# Fitting a nanobody to the surface of a cupin domain

The surface covered by this nanobody lay across several β-strands of a cupin type-2 domain-containing protein and extended onto the neighboring loops. It presented a mixture of aromatic rings, charged side chains and exposed backbone.

Target sequence: MVKNLFSAIPAKLEQEAFNSLLEHNAVKIERIVSEGHTSPESGWYDQDLHEWVLIIQGEGHLEFEDGRIEKMKAGDHLNIPARVKHKVCWTDPNQKTIWLAVFYQD

Starting nanobody (VHH, 115 residues): QVQLVESGGGLVQAGGSLRLSCAASGFTVYLNAVYWYRQAPGKEREWVAAIIGVRGSLEYADSVKGRFTISRDNAKNTVYLQMNSLKPEDTAVYYCYVNVLDEYWGQGTQVTVSA

Structure prediction before any mutation:
């Protein structure tokens, strides 16, 4: 059945919405929807899977532990190797930002 | 098929503690965001806490920060909500929730905090 990444998005988001799209042994695909949110609330994401992330719509900024900030807008994508600490330091509060994340391992 | 079963609710005096469990099947709690919500009589369902899958971050509503702790046991595929310093306003049915292709809710567990 064909599904659409722009559908089933709540009008009001108290926090980021995380929706699983595909789960298999080698790969997980996830939609994330943000609207002015930053994450995690404290500290850093530090995950044991590689993450390839794409912005479908909107704008968001990733901060890395070394101080690098990657500003991403629609069409931009980035690969975050496992154990590379990062966080979402800003998302556009004036629109829904839709991220597509692919988690994979060696 | 996705299933969520809450347990651990009950009656407790104000200032007391309870630990809720959400036993999950049909998906992996390590890989997926799992949320706790609650609904008090006559009120809308409100978000309480979340554990954000692979990323592992813990998120809390302002009303419960410092009192509630969400955690998980990946080997048991179970998410927990430790509720400390309970107040009468914490009285509600507590639900766990996931969105794995579709939304899934547990049946809920009643928590009642007496003055």
């Amino acid at each position: 059945m064909v599904k659409n990444l722009f559908s089933a998005i709540p009008a009001k988001l108290e926090q980021e919405a995380f929706n699983s799209l595909l789960e298999h042994n080698a790969v997980k695909i996830e939609r994330i929807v943000s609207e002015g949110h930053t994450s995690p609330e404290s500290g850093w994401y530090d995950q044991d899977l590689h993450e390839w992330v794409l912005i479908i719509q909107g704008e968001g900024h990733l901060e890395f532990e070394d101080g690098r900030i990657e500003k991403m807008k629609a069409g931009d994508h980035l690969n975050i190797p496992a154990r590379v600490k990062h966080k979402v330091c800003w998302t556009d509060p004036n629109q829904k930002t839709i991220w597509l994340a692919v988690f994979y391992q060696d | 098929q996705v299933q969520l079963v809450e347990s651990g609710g009950g009656l407790v005096q104000a200032g007391g503690s309870l630990r809720l469990s959400c036993a999950a099947s049909g998906f992996t709690v390590y890989l997926n965001a799992v949320y706790w919500y609650r609904q008090a009589p006559g009120k809308e369902r409100e978000w309480v806490a979340a554990i954000i899958g692979v990323r592992g971050s813990l998120e809390y509503a302002d009303s419960v920060k410092g009192r509630f702790t969400i955690s998980r046991d990946n080997a048991k595929n179970t998410v927990y909500l430790q509720m400390n310093s309970l107040k009468p306003e914490d009285t509600a049915v507590y639900y766990c929730y996931v969105n794995v292709l579709d939304e899934y809710w547990g049946q809920g567990t009643q928590v009642t905090v007496s003055a």

All structures were computer models, and all effects on binding were predicted from them rather than measured. Residues are numbered sequentially along each chain, not by an antibody scheme. Each mutant was made from the best design so far, called the working design, and compared with it.

In the starting model, CDR1 reached target F18, S20, E23, K28 and D48. CDR2 lay against the target's aromatic residues F18, Y45 and F103, while CDR3 ran beside the target strand containing S20.

## CDR2 and CDR3, near target F103 and E23

The predicted effect of V54I was to leave target engagement comparable to that of the starting design. In CDR2, V54 had rested against target Q47, L49 and F103. Isoleucine, one carbon larger, kept these neighbors and also reached target K28, while binder Y60 gained a backbone hydrogen bond to target E41. The added contact brought no clear benefit, and valine stayed.

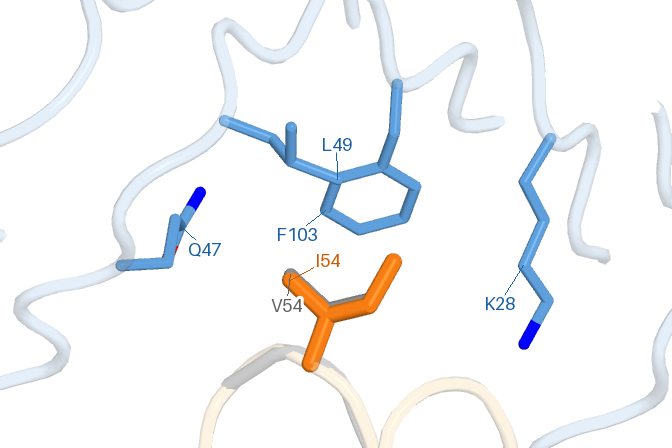
V54I beside target K28, Q47, L49 and F103, with the old side chain in gray, the new one in orange and target residues in blue. Throughout, dashed lines are the polar contacts of just the one model drawn; the discussion ignores those that don't recur across predictions.

With V100H, predicted binding came out far stronger than for the working design. The CDR3 valine had lain against target S20, whereas histidine packed against target E23 and hydrogen-bonded to it. An imidazole ring can donate a hydrogen bond to a carboxylate, which valine's side chain cannot, and this probably contributed to the gain. Framework residue W47 also picked up contacts with target E14, although hydrogen bonds from binder T28 to target E23 and from binder N32 to target K28 disappeared. H100 was carried forward.

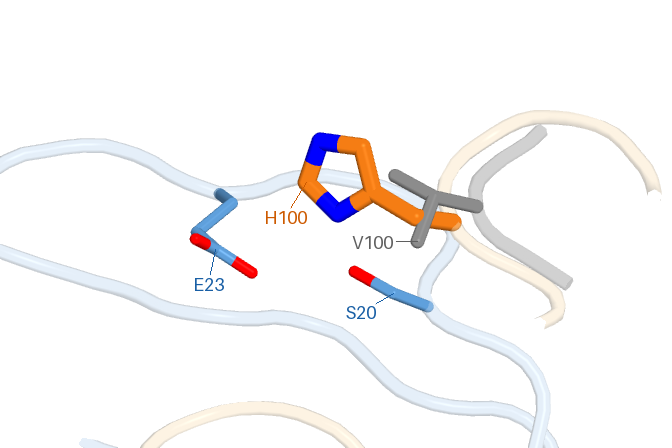
V100H with target S20 and E23.

The L31M + S57A mutant, built from that design, was predicted to be the stronger binder. In CDR1, methionine preserved leucine's packing against target E23 and its backbone hydrogen bond to target K28, and the longer, flexible chain added packing against target K28 and L49. In CDR2, alanine touched target Y45 as serine had, suggesting that the hydroxyl was dispensable. Binder E59, Y60 and K65 also gained contacts at target P40 and E41. Neither swap could be credited alone, and both were kept.

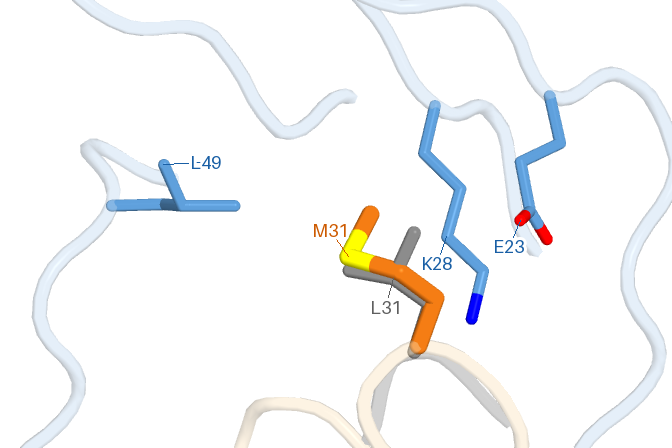
L31M with target E23, K28 and L49.

Computationally, the binder carrying A57L bound less favorably than the working design. Leucine extended beyond target Y45 to touch P40, G43 and W44 as well. However, binder E59 and Y35 lost hydrogen bonds to the target backbone at E41 and E16, respectively. The bulkier side chain may have gained its own contacts by displacing others, and alanine was retained.

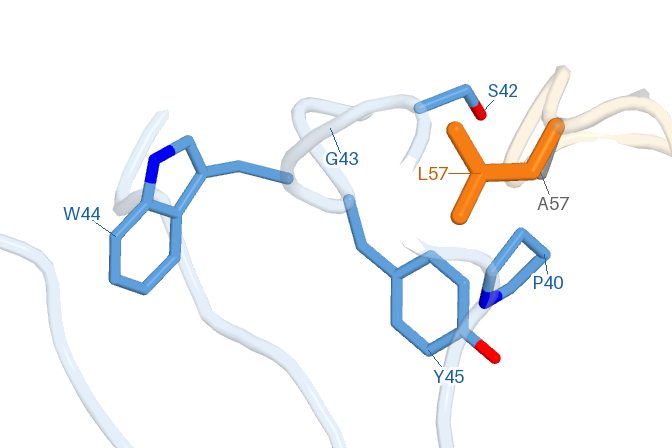
A57L beside target P40, S42, G43, W44 and Y45.

Given G56N + L58P + H100V, the mutant was expected to fall far short of the working design in binding. In CDR2, position 56 had no persistent target contact before or after, and position 58 only grazed target E41. Restoring V100 exchanged the contact with target E23 for the earlier one with S20, and the original hydrogen bonds of binder T28 and N32 returned. Undoing a large gain was a likely cause, although removing glycine and introducing proline could also have strained CDR2. The mutant was discarded.

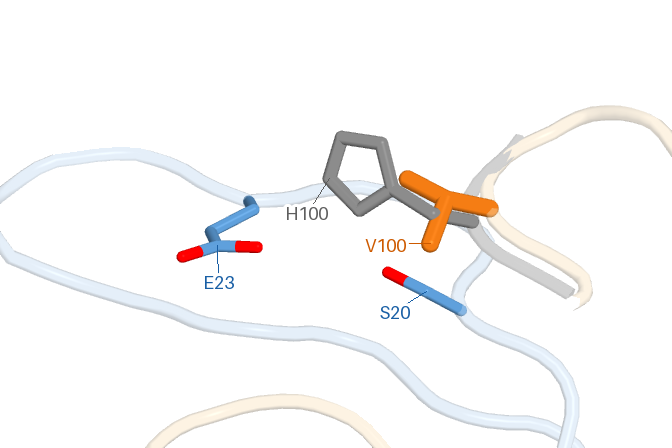
H100V with target S20 and E23.

## Around target F18 and the acidic pair E30 and E51

Applied to the working design, Y35L was predicted to be detrimental to binding. Y35, at the end of CDR1, had hydrogen-bonded to the backbone of target E16 and F18. Leucine merely brushed target Q15, and binder E59 lost contact with target E41. The shorter side chain apparently gave up the hydrogen bonds without supplying packing in return, so tyrosine stayed.

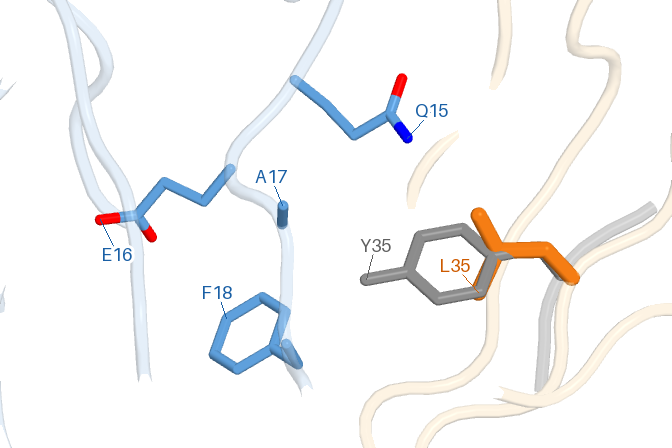
Y35L beside target Q15, E16, A17 and F18.

R55G left predicted target engagement comparable to that of the working design. The CDR2 arginine had lain against target F18, Y45 and F103 and formed salt bridges with target E30 and E51. Glycine only skimmed target D46 and Q47, while binder T28 regained its hydrogen bond to target E23. The contacts did not explain why so large a deletion cost so little. With no improvement, arginine remained.

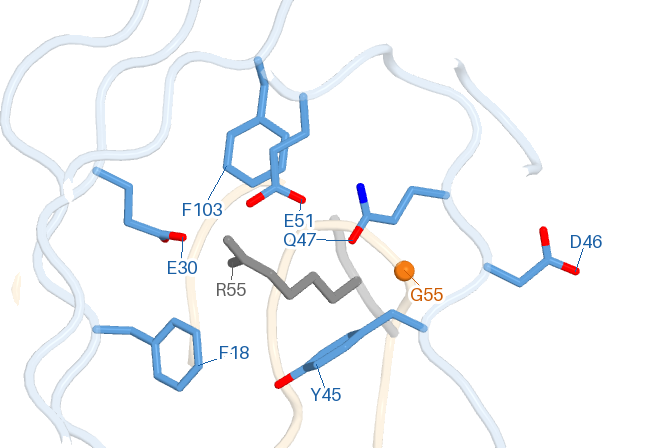
R55G amid target F18, E30, Y45, D46, Q47, E51 and F103.

With R55N, modelled binding came out weaker than for the working design. Asparagine touched target Y45 and Q47 but lacked arginine's reach and charge. Since glycine had been tolerated, the missing salt bridges could not be the whole explanation. One possibility was that a partly buried amide lost its contact with water without finding a replacement partner, a cost glycine would avoid. The swap was dropped.

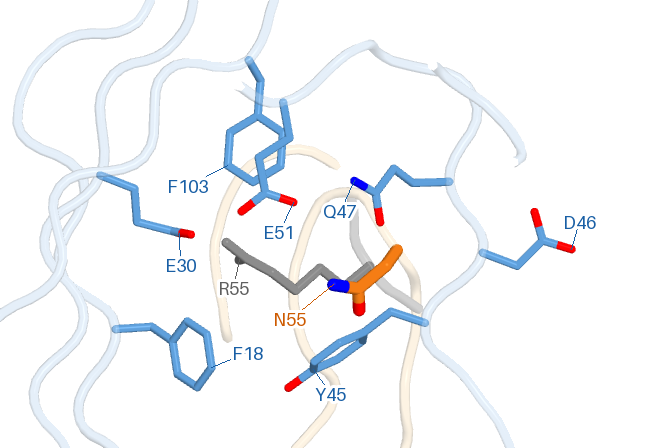
R55N amid target F18, E30, Y45, Q47, E51 and F103.

The Y30W + R55E mutant was predicted to be a far weaker binder than its parent. In CDR1, tryptophan lost tyrosine's hydrogen bond to target D48 and found no lasting contact. Glutamate at position 55 still touched target Y45, but placed a negative charge near target E30 and E51. Binder E59 also lost contact with target E41. Charge repulsion was a plausible cause, though its share could not be separated from that of Y30W. Neither swap was kept.

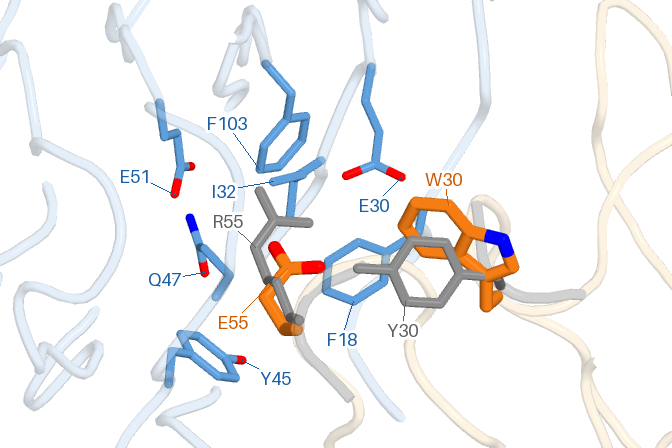
R55E and Y30W, with target residues including F18, E30, Y45, E51 and F103.

## Where CDR1 and CDR2 meet the target strands

Computationally, the binder carrying N32E bound less favorably than the working design. The CDR1 asparagine had hydrogen-bonded to target E23. Glutamate formed a hydrogen bond to target S20 and a salt bridge with target K28, but also brought its charge close to target E23. Packing was lost between binder M31 and target L49, and between binder K65 and target E41. The neutral amide, which was retained, seemed better suited to a site flanked by opposite charges.

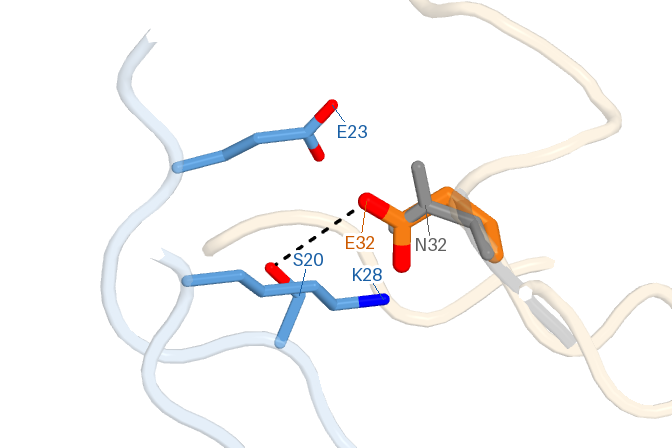
N32E with target S20, E23 and K28.

Given Y30R + Y35W + I52F, the mutant was expected to fall short of the working design in binding. Arginine replaced the hydrogen bond to target D48 with a salt bridge. Tryptophan exchanged tyrosine's hydrogen bonds for packing against target F18, which CDR2 position 52 touched both before and after. Meanwhile, binder A33 lost contact with target F18, and binder W47 with target E14. The enlarged side chains may have crowded the same target ring, but no single swap could be blamed, and all were set aside.

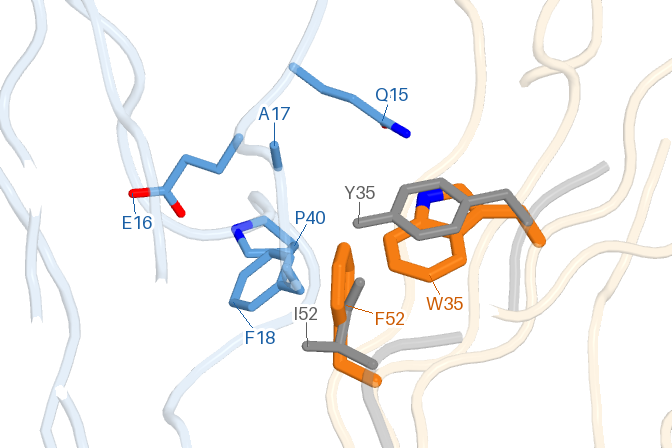
Y35W and I52F beside target Q15, E16, A17, F18 and P40.

Applied together, Y35N + I52M + L58I were predicted to be severely detrimental to binding. In the working design, Y35 had bonded to the target backbone, I52 had rested on target F18, and L58 had scarcely met target E41. The mutant could not be placed reliably on the target, so there were no new contacts to interpret. It was not carried forward.

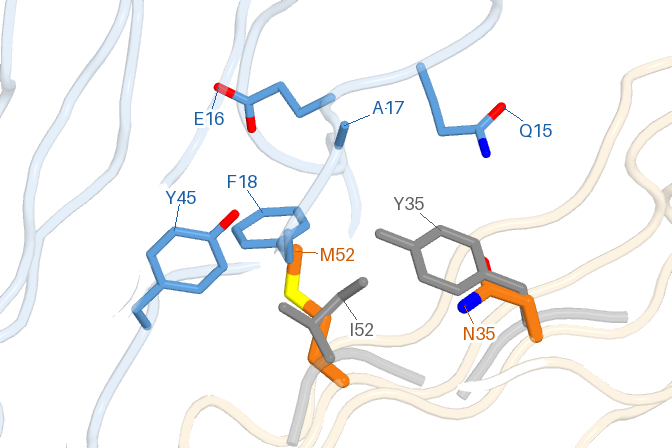
Y35N and I52M with target Q15, E16, A17, F18 and Y45.

R55Q reduced predicted target engagement relative to the working design. Glutamine preserved packing against target Y45 and F103 but lost target F18 and the salt bridges. Binder E59 also left target E41 and approached the like-charged target E16. As with asparagine, a neutral amide appeared to be a poor substitute here, and arginine stayed.

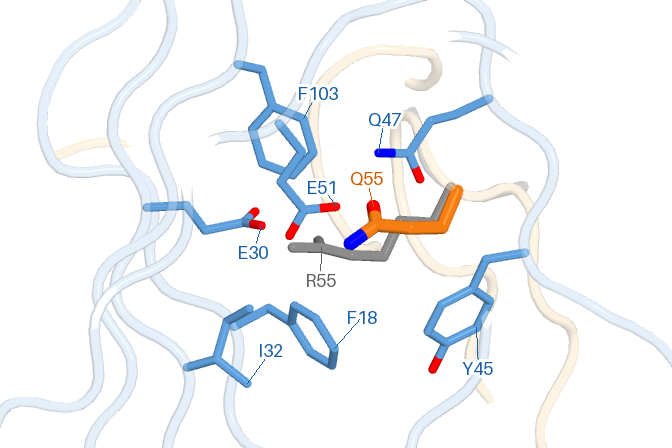
R55Q amid target F18, E30, Y45, Q47, E51 and F103.

## The aromatic patch and the loop at target P40

With V54L, predicted binding came out stronger than for the working design. Leucine kept valine's contacts with target Q47 and F103 but, in this model, not L49. Binder M31 also lost target L49, and binder Y60 lost its hydrogen bond to target E41, so the contacts did not account for the gain. Because isoleucine had made no difference in the starting design, shape may have mattered more than size: leucine branches one carbon farther from the backbone. L54 joined the working design.

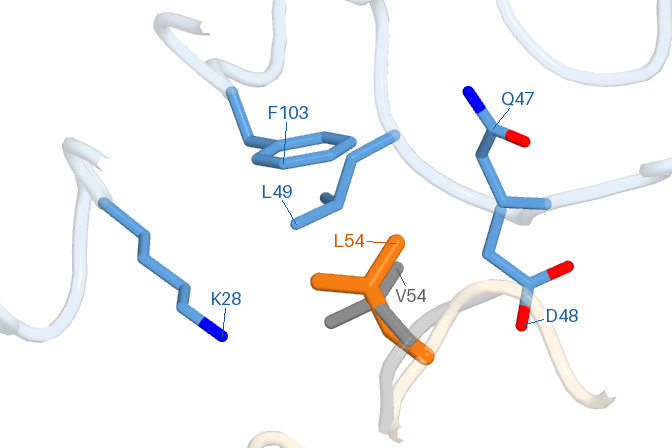
V54L beside target K28, Q47, D48, L49 and F103.

Built on that design, the Y35F + I52L + E59N mutant was predicted to be the stronger binder. Phenylalanine gave up tyrosine's hydrogen bonds but packed against target Q15 and F18, which leucine at position 35 had not achieved. L52 extended its position's contact from target F18 to P40 and Y45. In CDR2, N59 kept only the packing against target P40, giving up glutamate's other contacts and removing a negative charge beside target E41.

Elsewhere, binder L101 gained target L22, binder R55 lost target F103, and binder K65 lost its salt bridge with target E41. Better nonpolar fit and less repulsion could both have helped. The swaps were carried forward as a set, with their separate contributions unknown.

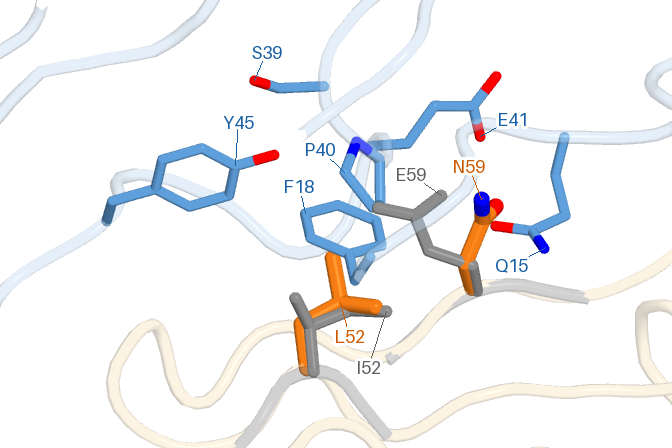
E59N and I52L with target Q15, F18, S39, P40, E41 and Y45.

## The strand at target S20 and the adjoining face

Computationally, the binder carrying R55Q + N99P bound far less favorably than the working design. No dependable model of the complex emerged. Previously, binder R55 had paired with target E30 and E51, while N99 in CDR3 had touched target N19 and bonded backbone to backbone with target S20. Proline restricts the backbone and lacks an amide hydrogen, so it may have disrupted this pairing. R55Q had already been unfavorable alone in an earlier design, and neither swap was retained.

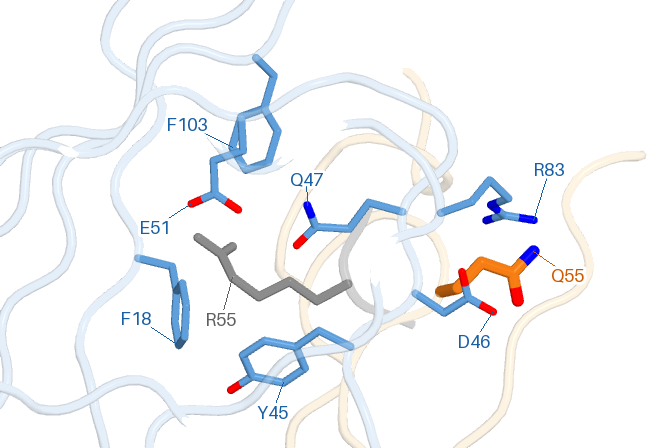
R55Q, laid onto the earlier design's pose, with target residues including F18, Y45, E51 and F103.

Given L54M + R55P, the mutant was expected to fall far below the working design in binding. Methionine kept the contacts that leucine now made with target L49 and F103, and added Q47. Proline touched only target D46, abandoning arginine's aromatic neighbors and salt bridges. Binder N59 traded packing on target P40 for hydrogen bonds to target Q15 and E41. Since glycine had been tolerated at position 55, proline's rigidity was a reasonable suspect, although methionine could have contributed. The working design stood.

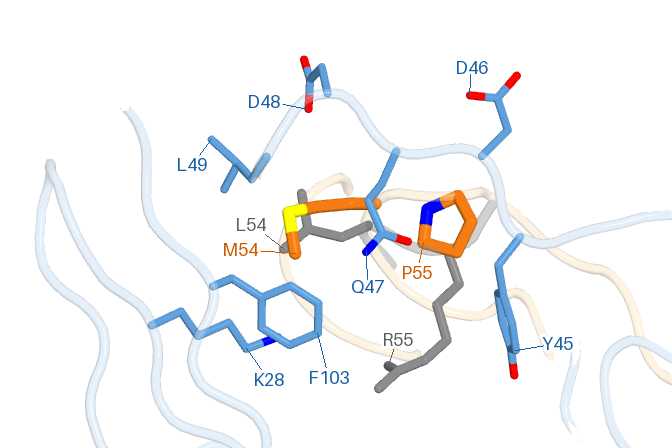
R55P and L54M with target residues including Y45, D46, Q47, L49 and F103.

Applied to the working design, A33L + L101P was predicted to be highly detrimental to binding. A33 in CDR1 had sat against target F18. L101 in CDR3 had used its backbone to hydrogen-bond with target K3 and S20, and had packed against target L21 and L22. Proline could have disturbed those bonds, but the mutant's placement was too uncertain to show what had changed. Both swaps were dropped.

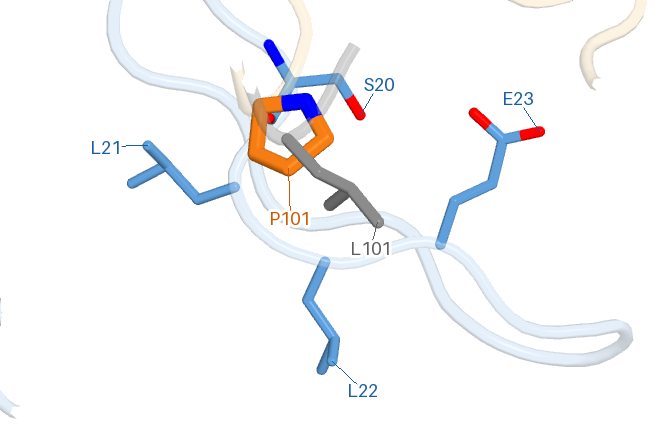
L101P, laid onto the earlier design's pose, with target S20, L21, L22 and E23.

A33L alone greatly reduced predicted target engagement relative to the working design. Leucine still touched target F18, but binder F35 no longer did, and CDR2 contacts rearranged around target P40, E41 and F103. The larger side chain probably took up room that its neighbors needed. This swap was thus sufficient for a large predicted loss, leaving the effect of L101P unresolved. Alanine was retained.

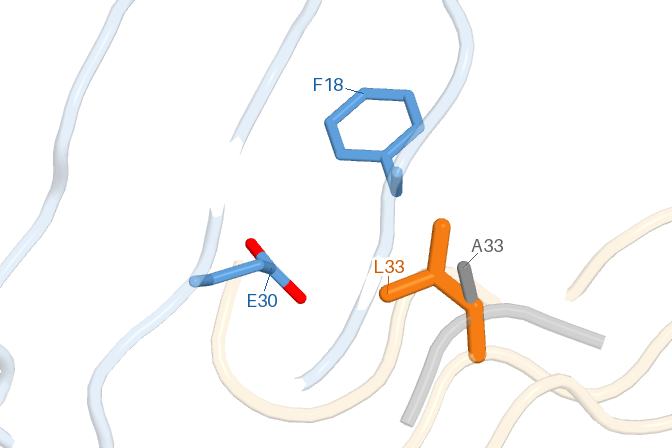
A33L with target F18 and E30.

## The interface as a whole

The best design overall carried L31M + Y35F + I52L + V54L + S57A + E59N + V100H. It was predicted to bind far better than the starting nanobody, and its interface was modelled with confidence.

Final sequence: QVQLVESGGGLVQAGGSLRLSCAASGFTVYMNAVFWYRQAPGKEREWVAAILGLRGALNYADSVKGRFTISRDNAKNTVYLQMNSLKPEDTAVYYCYVNHLDEYWGQGTQVTVSA

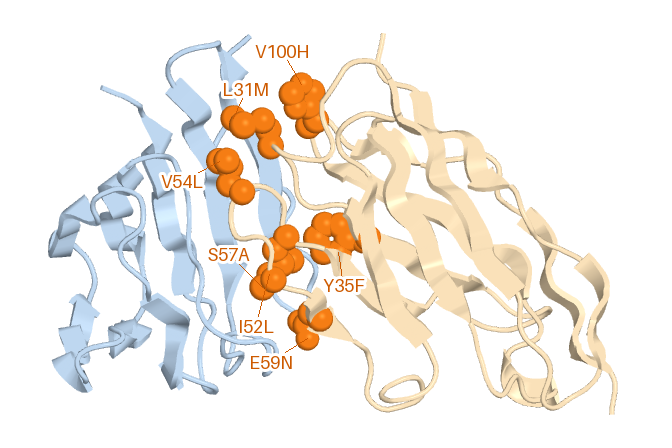
The whole final complex, with the target in pale blue, the binder in pale orange and side chains that differ from the start as orange spheres.

The predictions favored a closely fitted nonpolar surface over target F18, P40, Y45 and F103. On the binder, this meant small alanines at 33 and 57, leucine at 54, and phenylalanine at 35 with leucine at 52, the latter pair supported only in combination with neutral N59. Around target E23 and K28, they favored a hydrogen-bonding histidine at binder position 100, which gave the largest single gain, along with a neutral amide at 32 and, jointly with A57, methionine at 31.

The favored design also preserved the hydrogen bond from binder Y30 to target D48 and the backbone pairing of binder N99 and L101 with target S20. Arginine at binder position 55 complemented target E30 and E51, although glycine fared about as well.

The predictions argued against extra bulk at binder positions 33 and 57, leucine at 35, amides at 55 and negative charge beside the target's acidic residues. Prolines in the contacting loops also appeared best avoided, though each was tested only alongside other swaps.